A nanobody at a helix and strand surface of a phage protein

The nanobody in this study covers a patch of a phage protein where a helix lies beside a β-strand. The helix displays mostly aromatic and aliphatic side chains, while the strand offers an open backbone edge and a mixture of hydrophobic and charged groups.

Target sequence: MVGISMRDTERNILNIFKTLFDEYTLSNQRALLEIERNHHGYLSINFLHYHDSYKTNNKLVQIHEINPDIHERIKNLIIEVLRGHRKIKKGA

Starting nanobody: QLQLVESGGGLVQAGGSLRLSCTASGFFLLMGWFRQGPGKEREFVASIIVRMSVTYYADSVKGRFTISRDNAKNTLYLQMNSLKSEDTAVYYCAAAQYVRVSLVGRQEEFKYWGKGTRVTVSS

Here is the predicted structure of the unmutated complex.
């Protein structure tokens, strides 16, 4: 029997992913949205945005469960990109 | 070793219902059901992004089938109502530790597969 408890950071990442999922499905931006669990059981959200202004025509932004201090800032950045309000800059 | 074990298949009359279960030995981010009918390619039925309650359905089963999950039991369900003869198939539970949102219905995204459970719908 598995009585599964969820880390607060795991729950927070899943909530962020649900918000980003909703924005992604409404967006006309060329992008990939992914979530993965590594072998240590921690979650990461991967967001790849495509735009001709990028040197390699794409930019990757990640939200790692283990870096909670940046979760809200990077979530909000991704939302603005999906809405077409900005592009990803180095160091984002 | 991560495993998926299906159960609940059987013989049922058209218009009837069945509930399939899939018990997982590990934790996955994406789980789903696929089916293969006689002489047909395996096709997507339904999937769920675990713990988010986000679900996807093939058009042929919308309104008749419901995918759900009991997180405490680590068990995936497929409630199949208003069954038709074309629902006759081997049903496979499938899972992944990786979710790409645009591809949640593609069988290539699912790395873990059960052995299947047979559903036969008689007229």
């Amino acid at each position: 029997m598995v009585g599964i408890s969820m880390r607060d950071t795991e729950r927070n990442i899943l909530n962020i992913f649900k918000t980003l999922f909703d924005e992604y499905t409404l967006s006309n931006q060329r992008a990939l949205l992914e979530i993965e669990r590594n072998h240590h059981g921690y979650l990461s959200i991967n967001f790849l945005h495509y735009h001709d202004s990028y040197k390699t025509n794409n930019k990757l932004v990640q939200i790692h469960e283990i870096n909670p201090d940046i979760h809200e800032r990077i979530k909000n950045l991704i939302i603005e990109v999906l809405r077409g309000h900005r592009k990803i800059k180095k160091g984002a | 070793q991560l495993q998926l074990v299906e159960s609940g298949g059987g013989l049922v009359q058209a218009g009837g219902s069945l509930r399939l279960s899939c018990t997982a030995s590990g934790f996955f981010l994406l789980m789903g059901w696929f089916r293969q009918g006689p002489g047909k390619e395996r096709e997507f039925v339904a999937s769920i992004i675990v713990r988010m309650s986000v679900t996807y359905y093939a058009d042929s089963v919308k309104g008749r089938f419901t995918i759900s999950r009991d997180n405490a039991k680590n068990t995936l369900y497929l409630q199949m109502n208003s069954l038709k003869s074309e629902d006759t198939a081997v049903y496979y539970c499938a899972a992944a530790q990786y979710v790409r949102v645009s591809l949640v219905g593609r069988q290539e995204e699912f790395k873990y597969w059960g052995k299947g459970t047979r559903v036969t719908v008689s007229s």

All structures and binding outcomes here come from computation, and none is measured. Residues are numbered sequentially along each chain, not by an antibody scheme. At the outset, binder residues 97 to 101 pair with the target strand from Leu33 to Arg37, and binder residues 51 to 56 face the helix. Each step makes one substitution in the current lead, initially the starting nanobody.

The first step is Leu29→Trp, at a leucine resting against the target's Glu36, Arg37 and Leu43. Swapped into the current lead, it severely impairs predicted binding. The variant has no reliable bound structure, and the indole may be too large for this site.

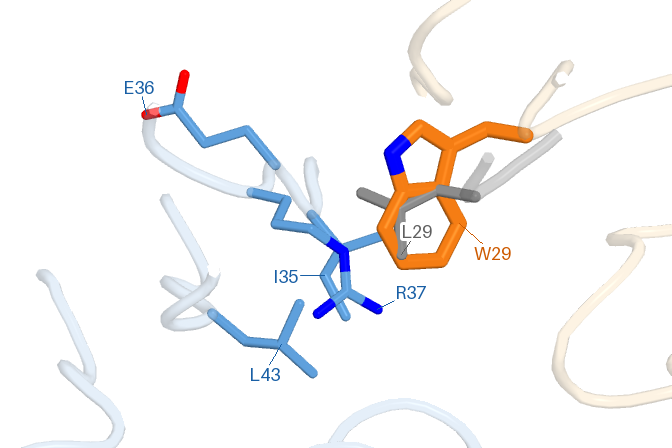
Leu29→Trp beside target Ile35, Glu36, Arg37 and Leu43, with the old side chain gray, the new one orange and target residues blue. The close-ups each come from a single predicted structure, whose polar contacts are dashed; the text follows the consensus of the predictions, so the two can differ.

Leu29→Tyr offers a smaller ring to the same three target residues. Binding drops sharply, per the model. The complex is again uncertain, which suggests that a flat ring cannot stand in for the compact, branched leucine.

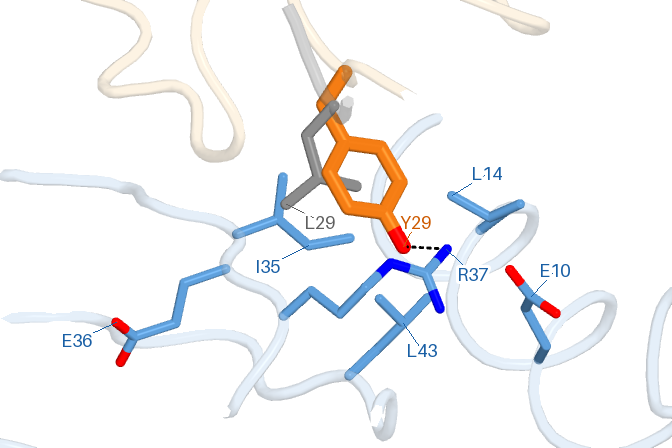
Leu29→Tyr among target residues including Ile35, Glu36, Arg37 and Leu43.

Met52→Leu alters a side chain lying on Leu14, Phe17 and Lys18 of the target helix. Introducing it is predicted to raise binding greatly, and the variant becomes the current lead. Leucine keeps the Phe17 and Lys18 contacts. Elsewhere, binder Leu29 reaches target Ile35, and binder Gln97 adds packing and a hydrogen bond to target Arg37. The less flexible leucine may seat the whole nanobody more snugly.

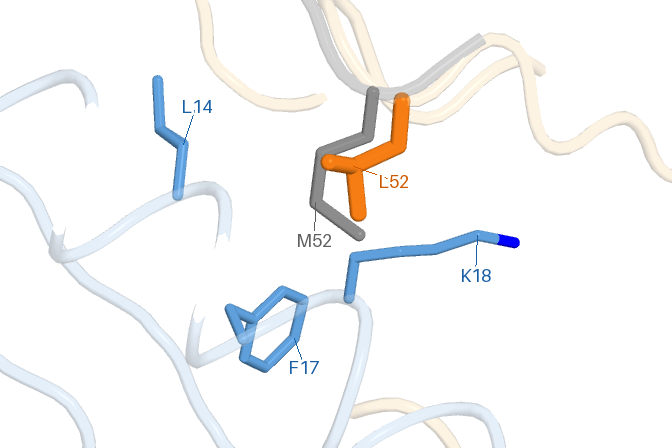
Met52→Leu with target Leu14, Phe17 and Lys18.

Leu52→Glu puts a charge where that leucine meets target Phe17 and Lys18. This should make binding much weaker. Glutamate only grazes target Asn15 and Lys18, and a new contact between binder Asn74 and target Ile4 does not compensate. Lost hydrophobic packing probably outweighs any attraction to the lysine.

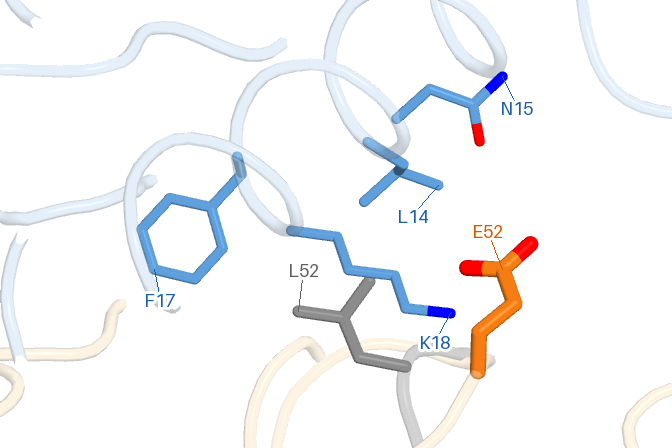
Leu52→Glu with target Leu14, Asn15, Phe17 and Lys18.

Leu29→Trp returns in the Leu52 background, where the old side chain touches target Ile35 as well as Glu36, Arg37 and Leu43. Computed binding deteriorates badly against the current lead. No dependable placement emerges, consistent with a site that still lacks room for an indole.

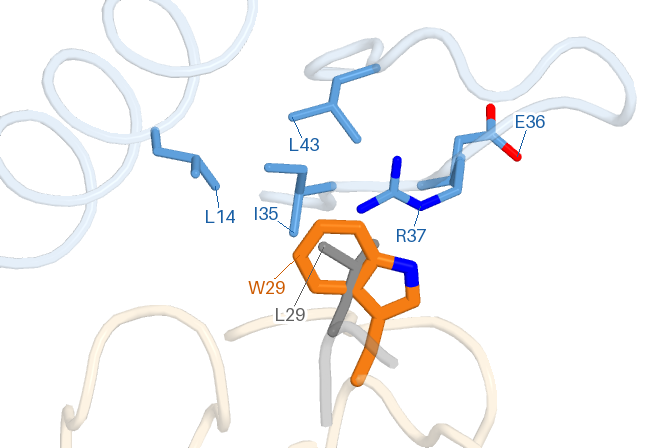
Leu29→Trp with target Leu14, Ile35, Glu36, Arg37 and Leu43.

Tyr98→Asp replaces a tyrosine that lies against target Glu34 and hydrogen-bonds to it. Predicted affinity is greatly decreased. The new contacts cannot be assigned, but repulsion between neighbouring carboxylates is a plausible cause.

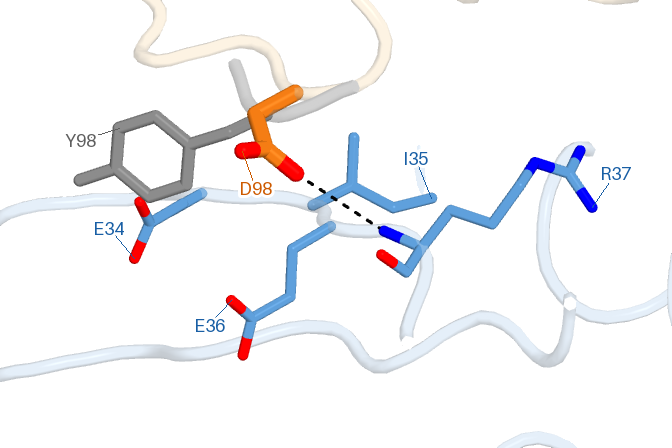
Tyr98→Asp with target Glu34, Ile35, Glu36 and Arg37.

Arg100→Phe exchanges an arginine that touches target Leu32 and forms a salt bridge with Glu34. The change strongly impairs modelled binding and leaves the docking in doubt. A rigid, nonpolar ring is probably a poor partner for the glutamate.

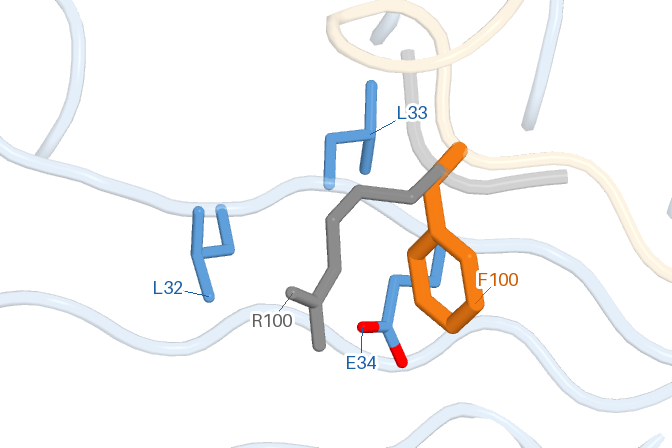
Arg100→Phe, with the variant overlaid on the earlier design's pose, near target Leu32, Leu33 and Glu34.

Gln107→Glu falls at a position with no lasting target contact. Binding holds about steady in the model, and the current lead keeps glutamine. Glutamate finds no partner either, which likely explains the indifference.

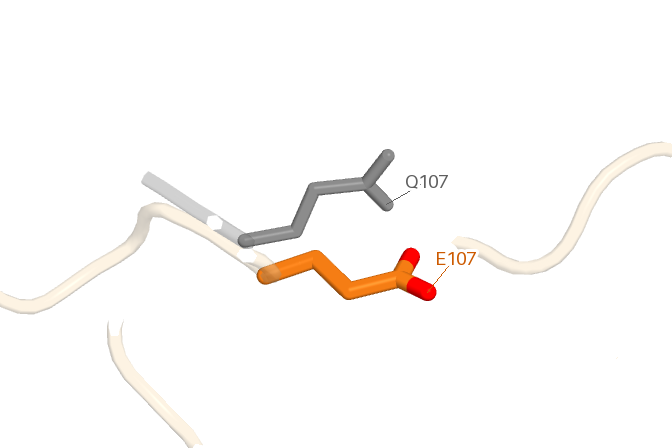
Gln107→Glu, with no target residue near enough to draw.

Val101→Tyr enlarges a residue nestled among target Phe17, Phe21, Tyr24 and Leu33, with its backbone hydrogen-bonded to Leu33. Introducing tyrosine is expected to lower binding steeply. The resulting geometry is unresolved, but a hollow that fits valine may well be too small for a phenol ring.

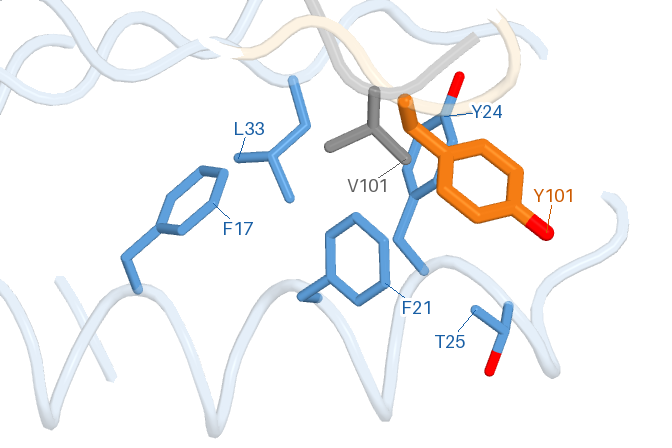
Val101→Tyr with target Phe17, Phe21, Tyr24, Thr25 and Leu33.

Gln97→Trp changes a residue that holds target Arg37 through both backbone and side chain. The prediction is much weaker binding, with no trustworthy arrangement of the two chains. Tryptophan lacks the side-chain amide, and its bulk may also disturb this end of the strand pairing.

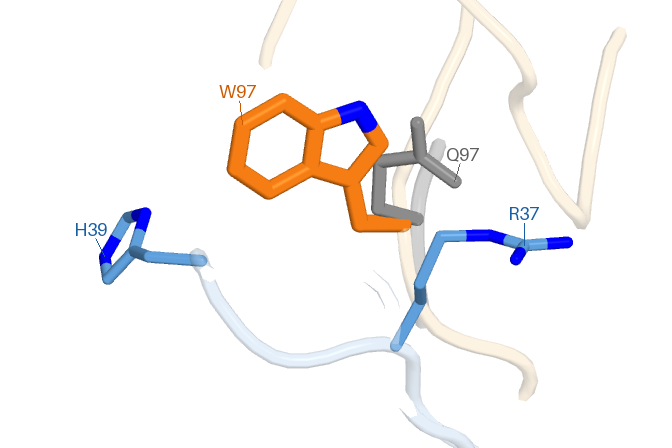
Gln97→Trp with target Arg37 and His39.

Leu29→Met places an unbranched chain where leucine meets target Ile35, Glu36, Arg37 and Leu43. Modelled binding deteriorates severely, and the variant cannot be placed with confidence. Since methionine is hydrophobic and similar in volume, its failure alongside the aromatics suggests that leucine's shape matters beyond its size.

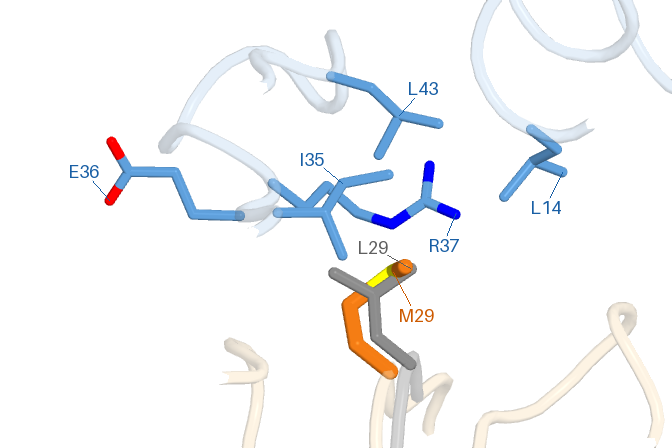
Leu29→Met with target Leu14, Ile35, Glu36, Arg37 and Leu43.

Arg100→Tyr sets a hydroxyl-bearing ring in place of the arginine on target Leu32 and Glu34. Computed affinity falls far below that of the current lead. As with phenylalanine, no clear binding mode appears, so the site may need arginine's flexible reach, its charge, or both.

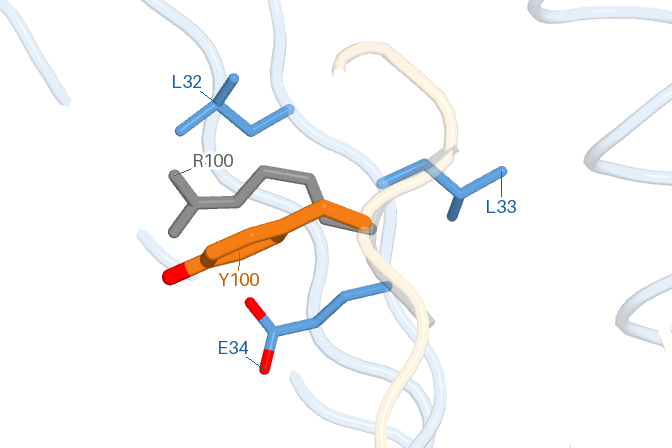
Arg100→Tyr with target Leu32, Leu33 and Glu34.

Arg51→Phe replaces an arginine lying against target Met6 and Leu14. The swap boosts predicted binding and joins Leu52 in the current lead. The ring rests on Leu14, binder Leu52 gains target Phe21, and binder Leu29 loses target Arg37. This arginine had nonpolar partners, so an uncharged ring probably costs less to bury.

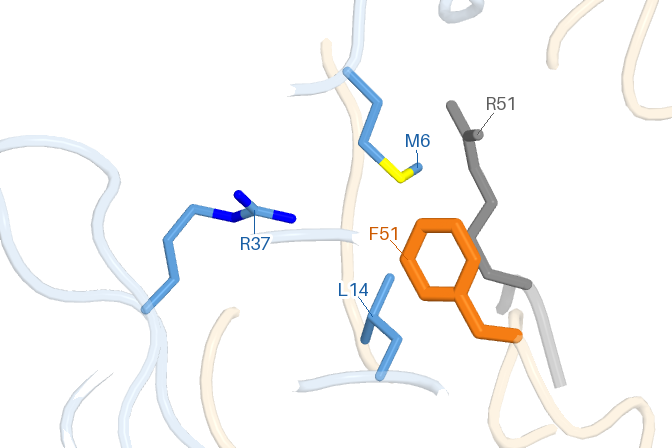
Arg51→Phe with target Met6, Leu14 and Arg37.

Leu52→Val shortens the side chain now spanning target Phe17, Lys18 and Phe21. Binding drops, according to the model. Valine touches the same three residues, so the contacts alone do not explain the loss, although a shorter chain may pack less closely.

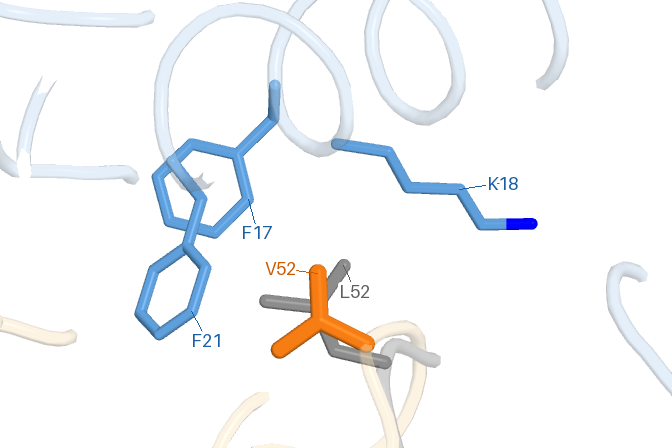
Leu52→Val with target Phe17, Lys18 and Phe21.

Leu52→Glu recurs, now beside binder Phe51, replacing the leucine on those same three helix residues. It is predicted to lower binding. Glutamate makes no persistent contact, though binder Phe27 and Val50 pick up target Met6 and Leu14, respectively. The carboxylate presumably prefers water to this largely nonpolar face.

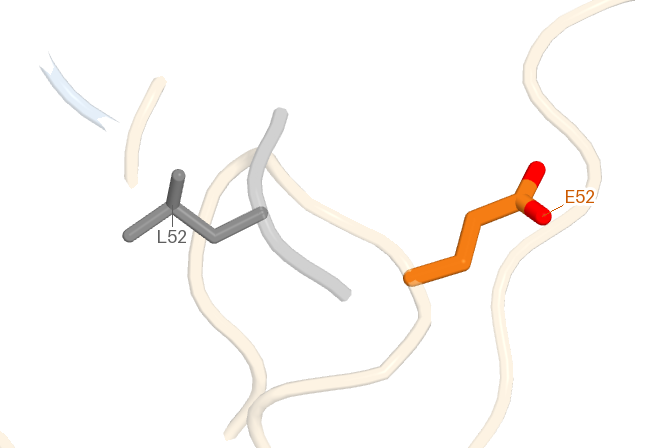
Leu52→Glu, with the old binder overlaid on the new pose and no target residue near enough to draw.

Ser102→Phe enlarges a residue that only brushes target Tyr24 and Leu32. Binding should be little different, and the current lead keeps serine. The ring does settle against Tyr24, but this peripheral contact seems to bring no net benefit.

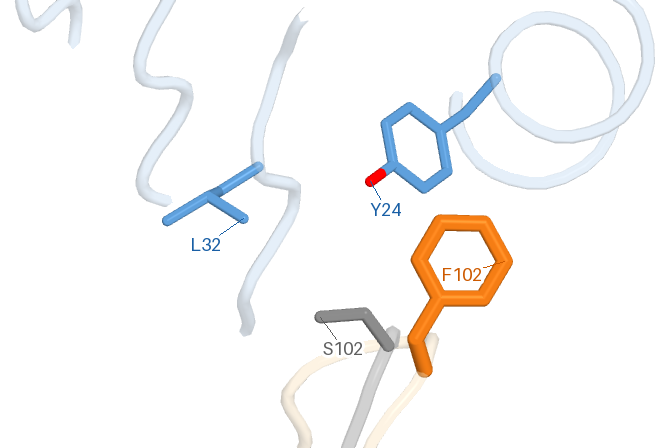
Ser102→Phe with target Tyr24 and Leu32.

Tyr98→Arg replaces a tyrosine that hydrogen-bonds to target Glu34 and by now lies against both Glu34 and Glu36. Computed binding improves, and the variant becomes the current lead. Arg98 keeps the Glu36 contact and forms a salt bridge with Glu34, while binder Arg100 gives up its own bridge to that residue. Given the opposite result with aspartate, charge complementarity is the likely reason.

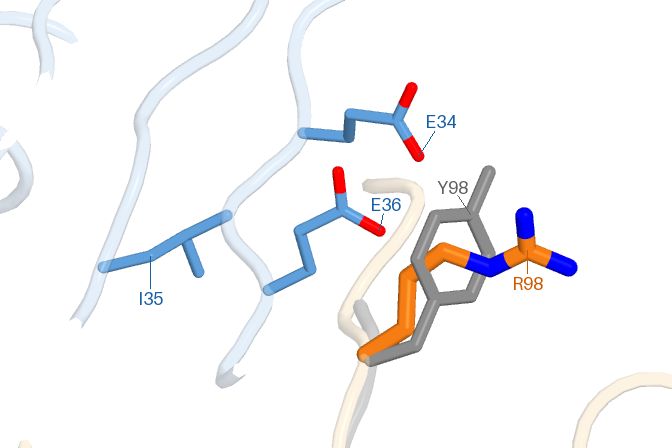
Tyr98→Arg with target Glu34, Ile35 and Glu36.

The best design of the series carries Arg51→Phe/Met52→Leu/Tyr98→Arg. It is predicted to bind far better than the starting nanobody, and its interface is modelled with confidence.

Final nanobody: QLQLVESGGGLVQAGGSLRLSCTASGFFLLMGWFRQGPGKEREFVASIIVFLSVTYYADSVKGRFTISRDNAKNTLYLQMNSLKSEDTAVYYCAAAQRVRVSLVGRQEEFKYWGKGTRVTVSS

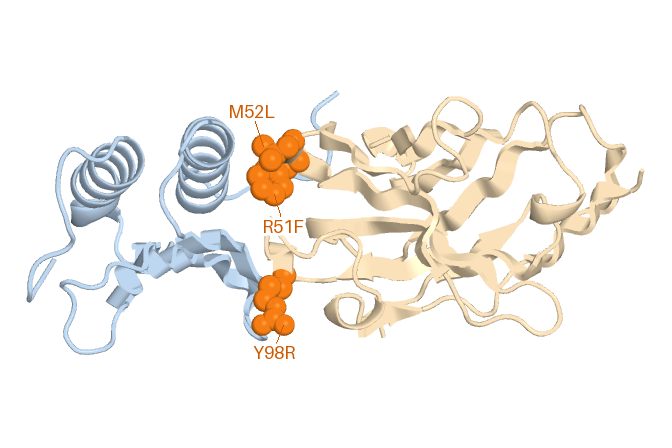
The whole final complex, with the target pale blue, the binder pale orange and side chains that differ from the start as orange spheres.

On the target helix, the predictions favor hydrophobic partners. In the final complex, binder Phe51 covers target Leu14 and Phe17 and reaches Ile35 on the strand, binder Leu52 spans Phe17, Lys18 and Phe21, and binder Val54 adds to the cover on Phe21. At position 52, leucine is preferred to methionine, valine and glutamate.

Along the target strand, they favor keeping binder Gln97, Val99 and Val101, whose backbones pair with target Arg37, Ile35 and Leu33. Arginines at binder positions 98 and 100 suit the acidic surface around target Glu34, and leucine at 29 suits the site formed by target Ile35, Glu36 and Leu43. The predictions argue against an acid at 98, against methionine at 29, and against aromatic rings at 29, 97, 100 or 101, while the substitutions tried at 102 and 107 matter little.